# Shaping a minibinder for an archaeal MoaD family protein

The target is an archaeal member of the MoaD family, a group of small, ubiquitin-like proteins known as sulfur carriers.

Target sequence: MVSIRFSSALNNITRTRSTSIDLGDTTVKSLFDRLTTEYGEEFERRLLHDGEVRRFVNVYVNGEDIRHLSGLATEITDADEISILPAVSGG

The site on the target combines nonpolar residues, including Ala9, Leu10, Phe56, Val57, Pro86 and Val88, with polar ones such as Ser8, His49, Arg54 and Arg55. The binder has 79 residues and meets this surface with its first two helices.

Starting binder: SPDYATREEIEDYVWNSMDELEDLRDANPASAPRIDRVIDRAQARFSRLYRSEDAYDLAKHRAIYESALAEILRIIAQA

Folding the sequences together gives this model.
């Protein structure tokens, strides 16, 4: 299962700081589509603008910023850990 | 009076501040390039403050937001 940690800024939407989802091999984009289905369109609005990650949002795959990988097309597997955090915290 | 906050409260403040500034940019496409420069500067200032000895000083984070907001409102008024 993919492990996802959320910024507390998303708490009123996700109602949790973390979740695990069984997706098989996929991409960050497909993960976000699944999370949007689960948490609603407000989840997507808080993270994306015009199909791109907002500048004040960082998405990490195993601690590496996806902007240094393939962006939303970054491939992920069940063993991966995803973090969604404000761009100021890094952590 | 001191305006100290937890790490989580600072992160929430910054996220919500940036979301509001982005909403202003989205609502004012003709001014978007100028507004984007203000937002980029504010993000850099938040990042620098968060890594400083004043990282938990909410009043200083608020000052960054208010300065950026005031500049954006002036840009919109000139458009």
């Amino acid at each position: 299962m993919v492990s996802i940690r959320f910024s507390s800024a998303l708490n009123n939407i996700t109602r949790t700081r973390s979740t695990s989802i069984d997706l098989g091999d996929t991409t960050v984009k497909s993960l976000f589509d699944r999370l949007t289905t689960e948490y609603g369109e407000e989840f997507e609005r808080r993270l994306l603008h015009d199909g791109e990650v907002r500048r004040f949002v960082n998405v990490y795959v195993n601690g590496e910023d996806i902007r240094h990988l393939s962006g939303l097309a970054t491939e992920i597997t069940d063993a991966d850990e995803i973090s969604i955090l404000p761009a100021v915290s890094g952590g | 009076s001191p305006d100290y906050a937890t790490r989580e409260e600072i992160e929430d403040y910054v996220w919500n501040s940036m979301d509001e500034l982005e909403d202003l940019r989205d609502a004012n496409p003709a001014s978007a390039p100028r507004i984007d420069r203000v937002i980029d500067r504010a993000q850099a200032r938040f990042s620098r403050l968060y890594r400083s000895e004043d990282a938990y000083d909410l009043a200083k984070h608020r000052a960054i937001y208010e300065s950026a907001l005031a500049e954006i409102l002036r840009i919109i008024a000139q458009a």

All structures and binding effects here are computed rather than measured, so they may be mistaken. Each mutant is built on and compared with the reference, the best design so far. Mutations always refer to the binder.

## 1. What does D36T do?

D36T is predicted to weaken binding. In helix 2, the binder's Asp36 makes a salt bridge and a backbone hydrogen bond with target Arg55. Neutral threonine cannot supply that charge, a plausible cause, though the mutant's placement is too uncertain to read its contacts.

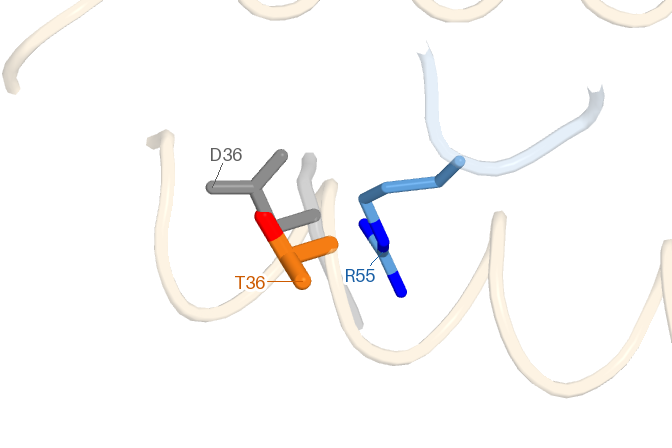
D36T beside target Arg55, with the old side chain gray, the new one orange and the target residue blue. In every panel, a dashed line is a polar contact in that particular model; the description keeps to bonds found in a majority of the models.

## 2. How do D19S and S47I fare together?

The pair brings a large predicted gain and becomes the reference. In helix 1, Ser19 gives up aspartate's salt bridge to target Arg45 but stays against Phe56. In helix 2, Ile47 rests on target Val88, which serine only grazed. The added nonpolar contact is an appealing explanation, but neither mutation is tested alone.

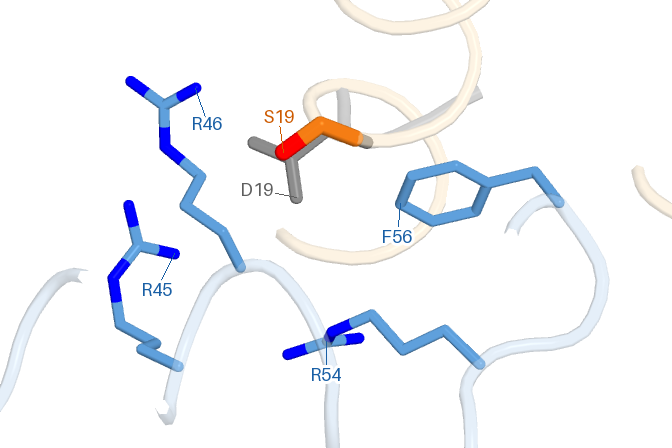
D19S with target Arg45, Arg46, Arg54 and Phe56.

## 3. What happens with E8K and R51F?

The calculation strongly disfavors this mutant. Binder Glu8 hydrogen-bonds to target Ser8 and pairs with Arg17, while binder Arg51 only brushes target Gly90. Lysine could repel Arg17, but the modelled complex is unreliable and the two effects cannot be separated.

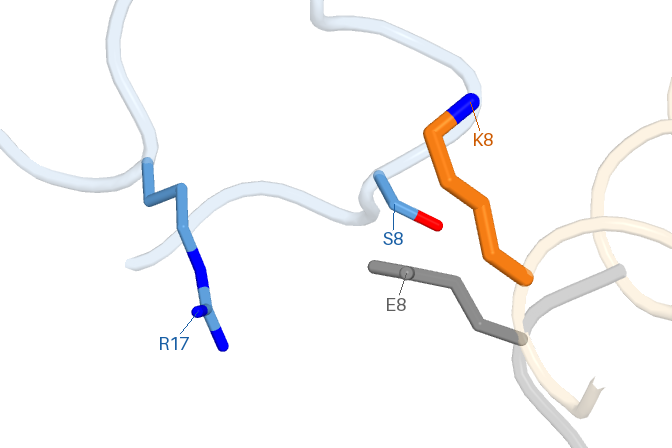
E8K with target Ser8 and Arg17.

## 4. How much does I39L matter?

Predicted affinity falls sharply. The binder's Ile39 lies against target Arg55, whereas leucine hardly reaches it, and binder Met18 and Glu22 lose their contacts with that arginine too. The two isomers differ only in branching, so shape seems to matter here.

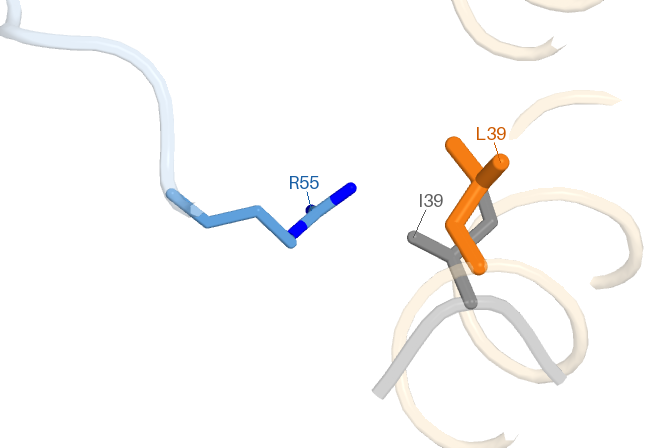
I39L with target Arg55.

## 5. What is the effect of D26E?

The result is a predicted loss. Glutamate preserves aspartate's hydrogen bond to target His49 and salt bridge to Arg54. However, binder Glu22 loses its own bridge to Arg54, and Met18 leaves target Arg55. The extra methylene may unsettle its neighbors.

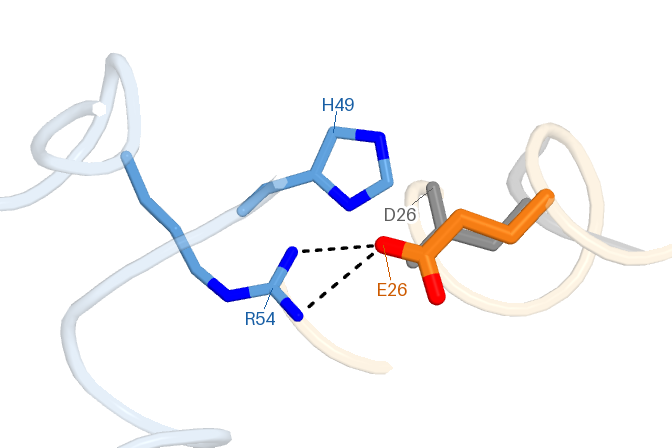
D26E with target His49 and Arg54.

## 6. Where does D40A lead?

This mutant is predicted to bind much worse. Binder Asp40 forms a salt bridge with target Arg55, which the small, uncharged alanine scarcely contacts. Binder Met18 also loses Arg55, and a new contact between binder Trp15 and target Ile84 apparently cannot compensate.

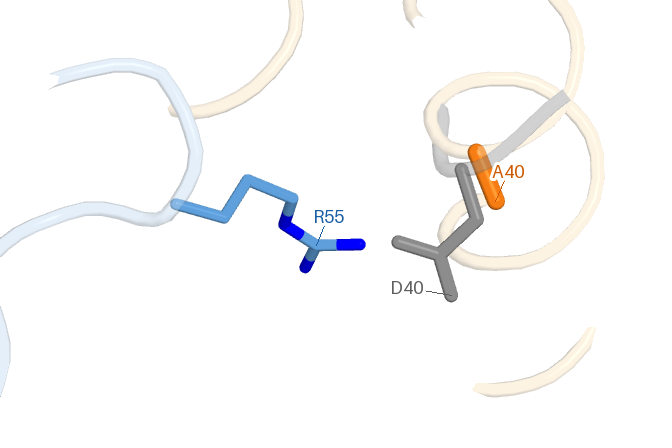
D40A with target Arg55.

## 7. What does D23E change?

D23E is favored by the calculation and joins the reference. In helix 1, Asp23 forms a salt bridge with target Arg45, while Glu23 has no lasting partner on the target. The contacts do not explain the gain, although glutamate generally suits helices better than aspartate.

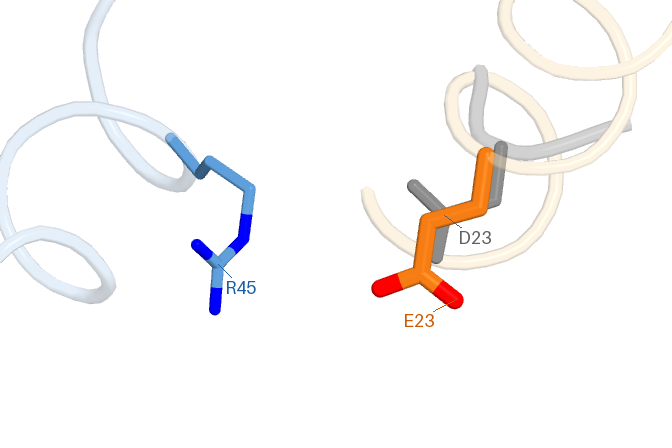
D23E with target Arg45.

## 8. How does Q43L compare?

Predicted affinity rises, and Q43L is carried forward. In helix 2, Gln43 touches target Arg55 and hydrogen-bonds to its backbone. Leucine gives up that bond but lies against both Arg55 and Phe56. The wider nonpolar contact seems to outweigh this loss and that of binder Glu8's hydrogen bond to target Ser8.

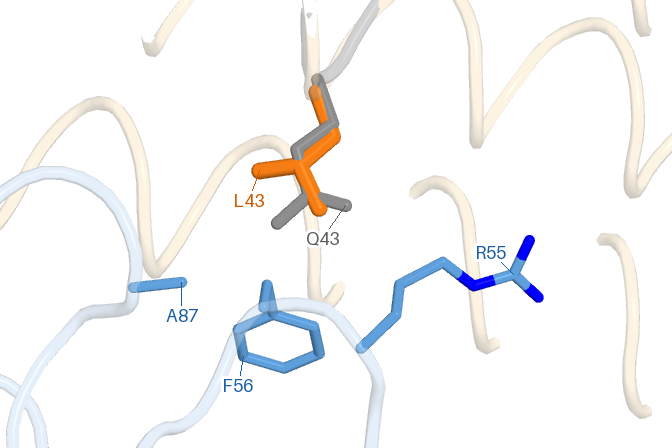
Q43L with target Arg55, Phe56 and Ala87.

## 9. What comes of W15F with E22Y?

Together they are predicted to weaken binding greatly. At binder position 15, the smaller ring loses target Ser7, Leu47 and Leu85 while picking up Arg46. Tyr22 keeps target Phe56 but lacks glutamate's salt bridges to Arg54 and Arg55, and binder Asp36 releases Arg55 as well. Either mutation could be responsible.

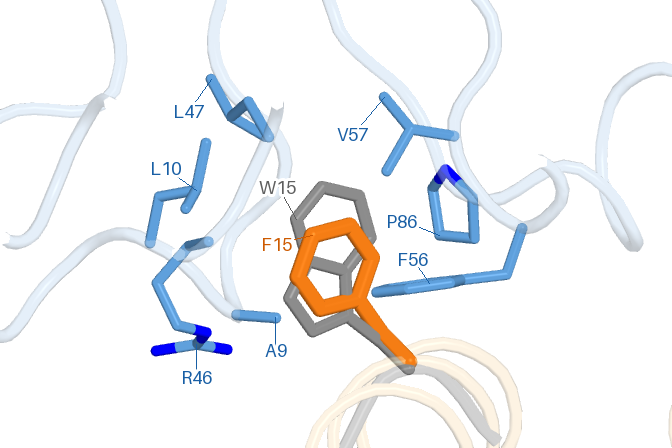
W15F with target Ala9, Leu10, Arg46, Leu47, Phe56, Val57 and Pro86.

## 10. What about W15L?

W15L gives a large predicted loss. The binder's tryptophan spans a broad, mostly nonpolar patch, while leucine reaches only target Arg46, Phe56 and Pro86. Binder Asp12 also loses its hydrogen bonds to target Ser8 and Ala9. The large indole probably both covers the patch and helps seat helix 1.

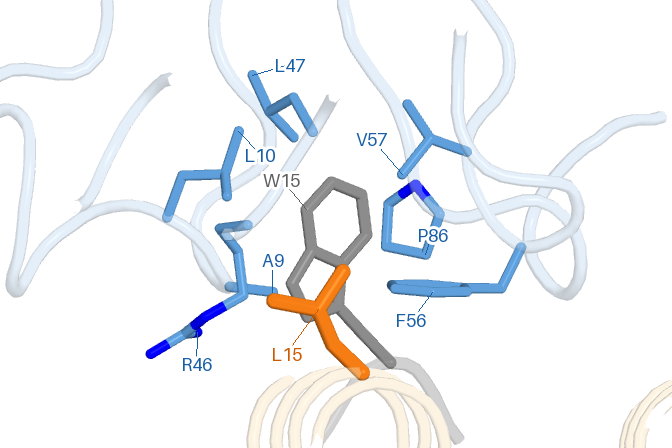
W15L with target Ala9, Leu10, Arg46, Leu47, Phe56, Val57 and Pro86.

## 11. How do M18F and F46M perform?

The double mutant is predicted to bind worse. Binder position 18 lies against target Phe56 before and after, and binder position 46 still only skims target Val88. These similar contacts offer no clear explanation.

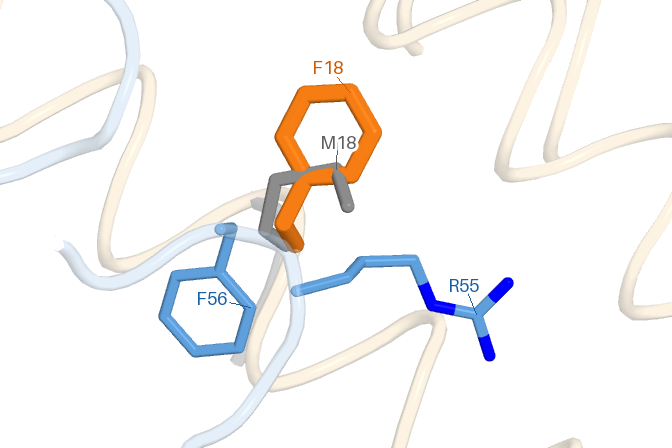
M18F from the double mutant, with target Arg55 and Phe56.

## 12. What does M18F do alone?

Alone, it is strongly disfavored by the calculation. Phe18 keeps methionine's contact with target Phe56, but binder Leu43 loses its own, even as binder Asn16 and Ser19 gain hydrogen bonds to target Arg46. A rigid ring may fit less easily than flexible methionine. The milder loss in the previous mutant suggests that F46M partly accommodates it.

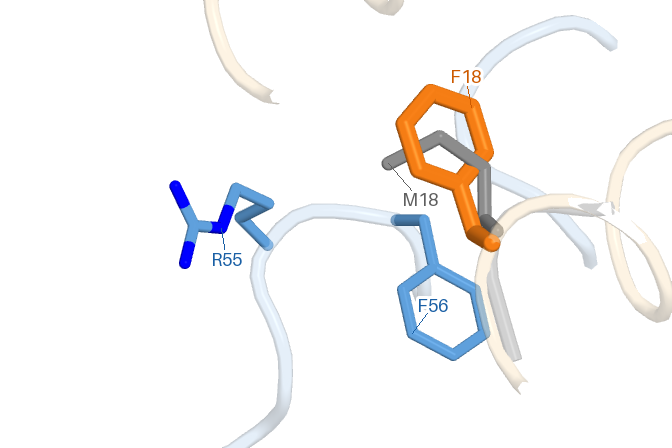
M18F with target Arg55 and Phe56.

## 13. What follows from E22V and D26P?

Predicted affinity drops steeply. Val22 still touches target Phe56 but loses glutamate's salt bridges to Arg54 and Arg55. Pro26 gives up aspartate's links to target His49 and Arg54, and proline may also distort helix 1. Each mutation's share of the loss is unknown.

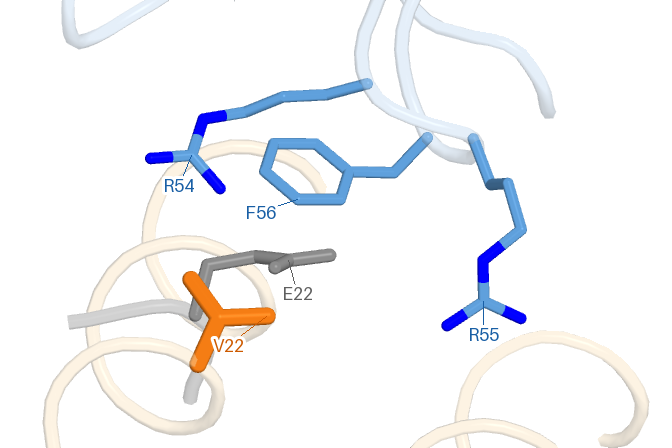
E22V with target Arg54, Arg55 and Phe56.

## 14. How does D12A fare?

The calculation disfavors D12A. Binder Asp12 hydrogen-bonds to target Ser8 and the backbone of Ala9, whereas alanine merely rests against Ala9. Losing this polar anchor likely costs more than binder Asn16 recovers through a new hydrogen bond to target Arg46.

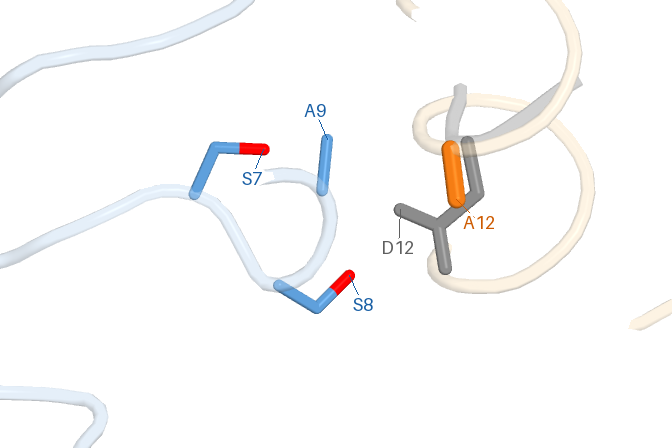
D12A with target Ser7, Ser8 and Ala9.

## 15. What difference does D26Q make?

D26Q is predicted to weaken binding. Glutamine retains the hydrogen bond to target His49 but not the salt bridge to Arg54, and binder Glu22 loses its bridge to Arg54 too. Since glutamate also fares worse here, aspartate's short reach appears to matter, and charge alone is not enough.

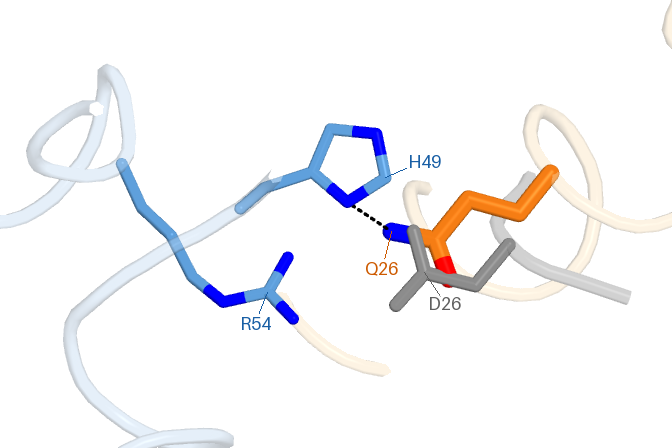
D26Q with target His49 and Arg54.

## 16. What happens with I39S?

A large predicted loss follows. Serine has no sustained contact with the target, where isoleucine lay against Arg55, and binder Asp36 loses its backbone hydrogen bond with that arginine. Together with I39L, this suggests that isoleucine's bulk and shape help position Arg55.

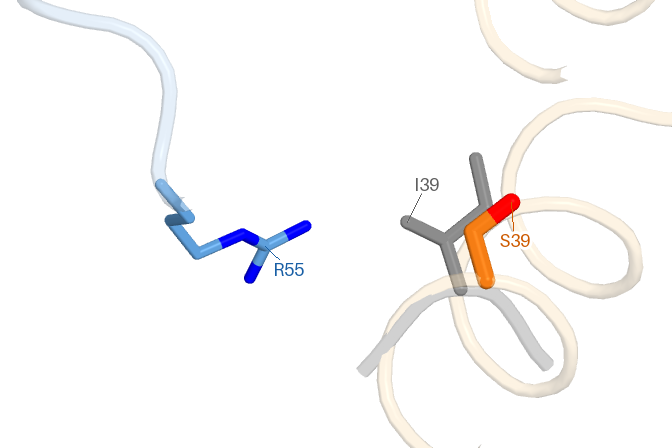
I39S with target Arg55.

## What this target wants from a binder

The best design carries D19S, D23E, Q43L and S47I. It is predicted to bind far better than the start, and its interface is modelled with confidence.

Final binder: SPDYATREEIEDYVWNSMSELEELRDANPASAPRIDRVIDRALARFIRLYRSEDAYDLAKHRAIYESALAEILRIIAQA

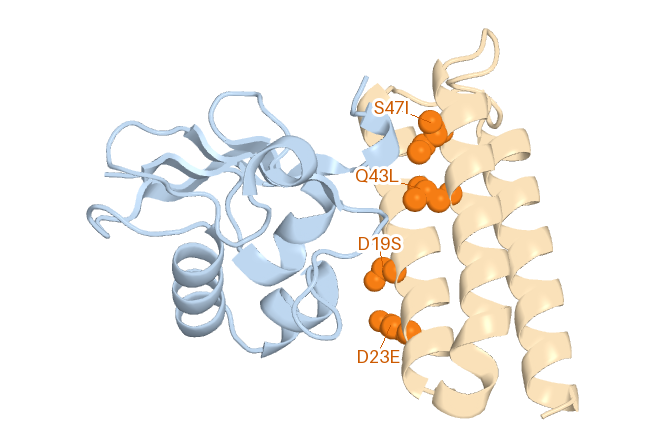
The final complex, with the target pale blue, the binder pale orange and side chains that differ from the start as orange spheres.

The predictions favor a nonpolar center built around binder Trp15, which covers the target patch including Leu10, Phe56, Val57 and Pro86. Beside it, they favor flexible Met18 and aliphatic Leu43 against target Phe56. Binder Ile47 joins Val14 and Tyr50 on target Val88, although its benefit is seen only together with Ser19.

Around that center, the calculations prefer well-placed acids. Binder Asp36 and Asp40 pair with target Arg55, supported by Ile39. Binder Glu22 bridges target Arg54 and Arg55, Asp26 reaches target His49 and Arg54, Asp12 holds target Ser8 and Ala9, and Glu8 meets target Arg17. The evidence for Glu8 and Glu22 comes from double mutants. Salt bridges to target Arg45 appear dispensable.

The predictions argue against shrinking binder Trp15, placing phenylalanine at position 18, reshaping Ile39, lengthening Asp26, or removing the acids that face target Ser8, Arg54 and Arg55. Even a conservative swap can carry a large predicted cost when it changes a side chain's fit.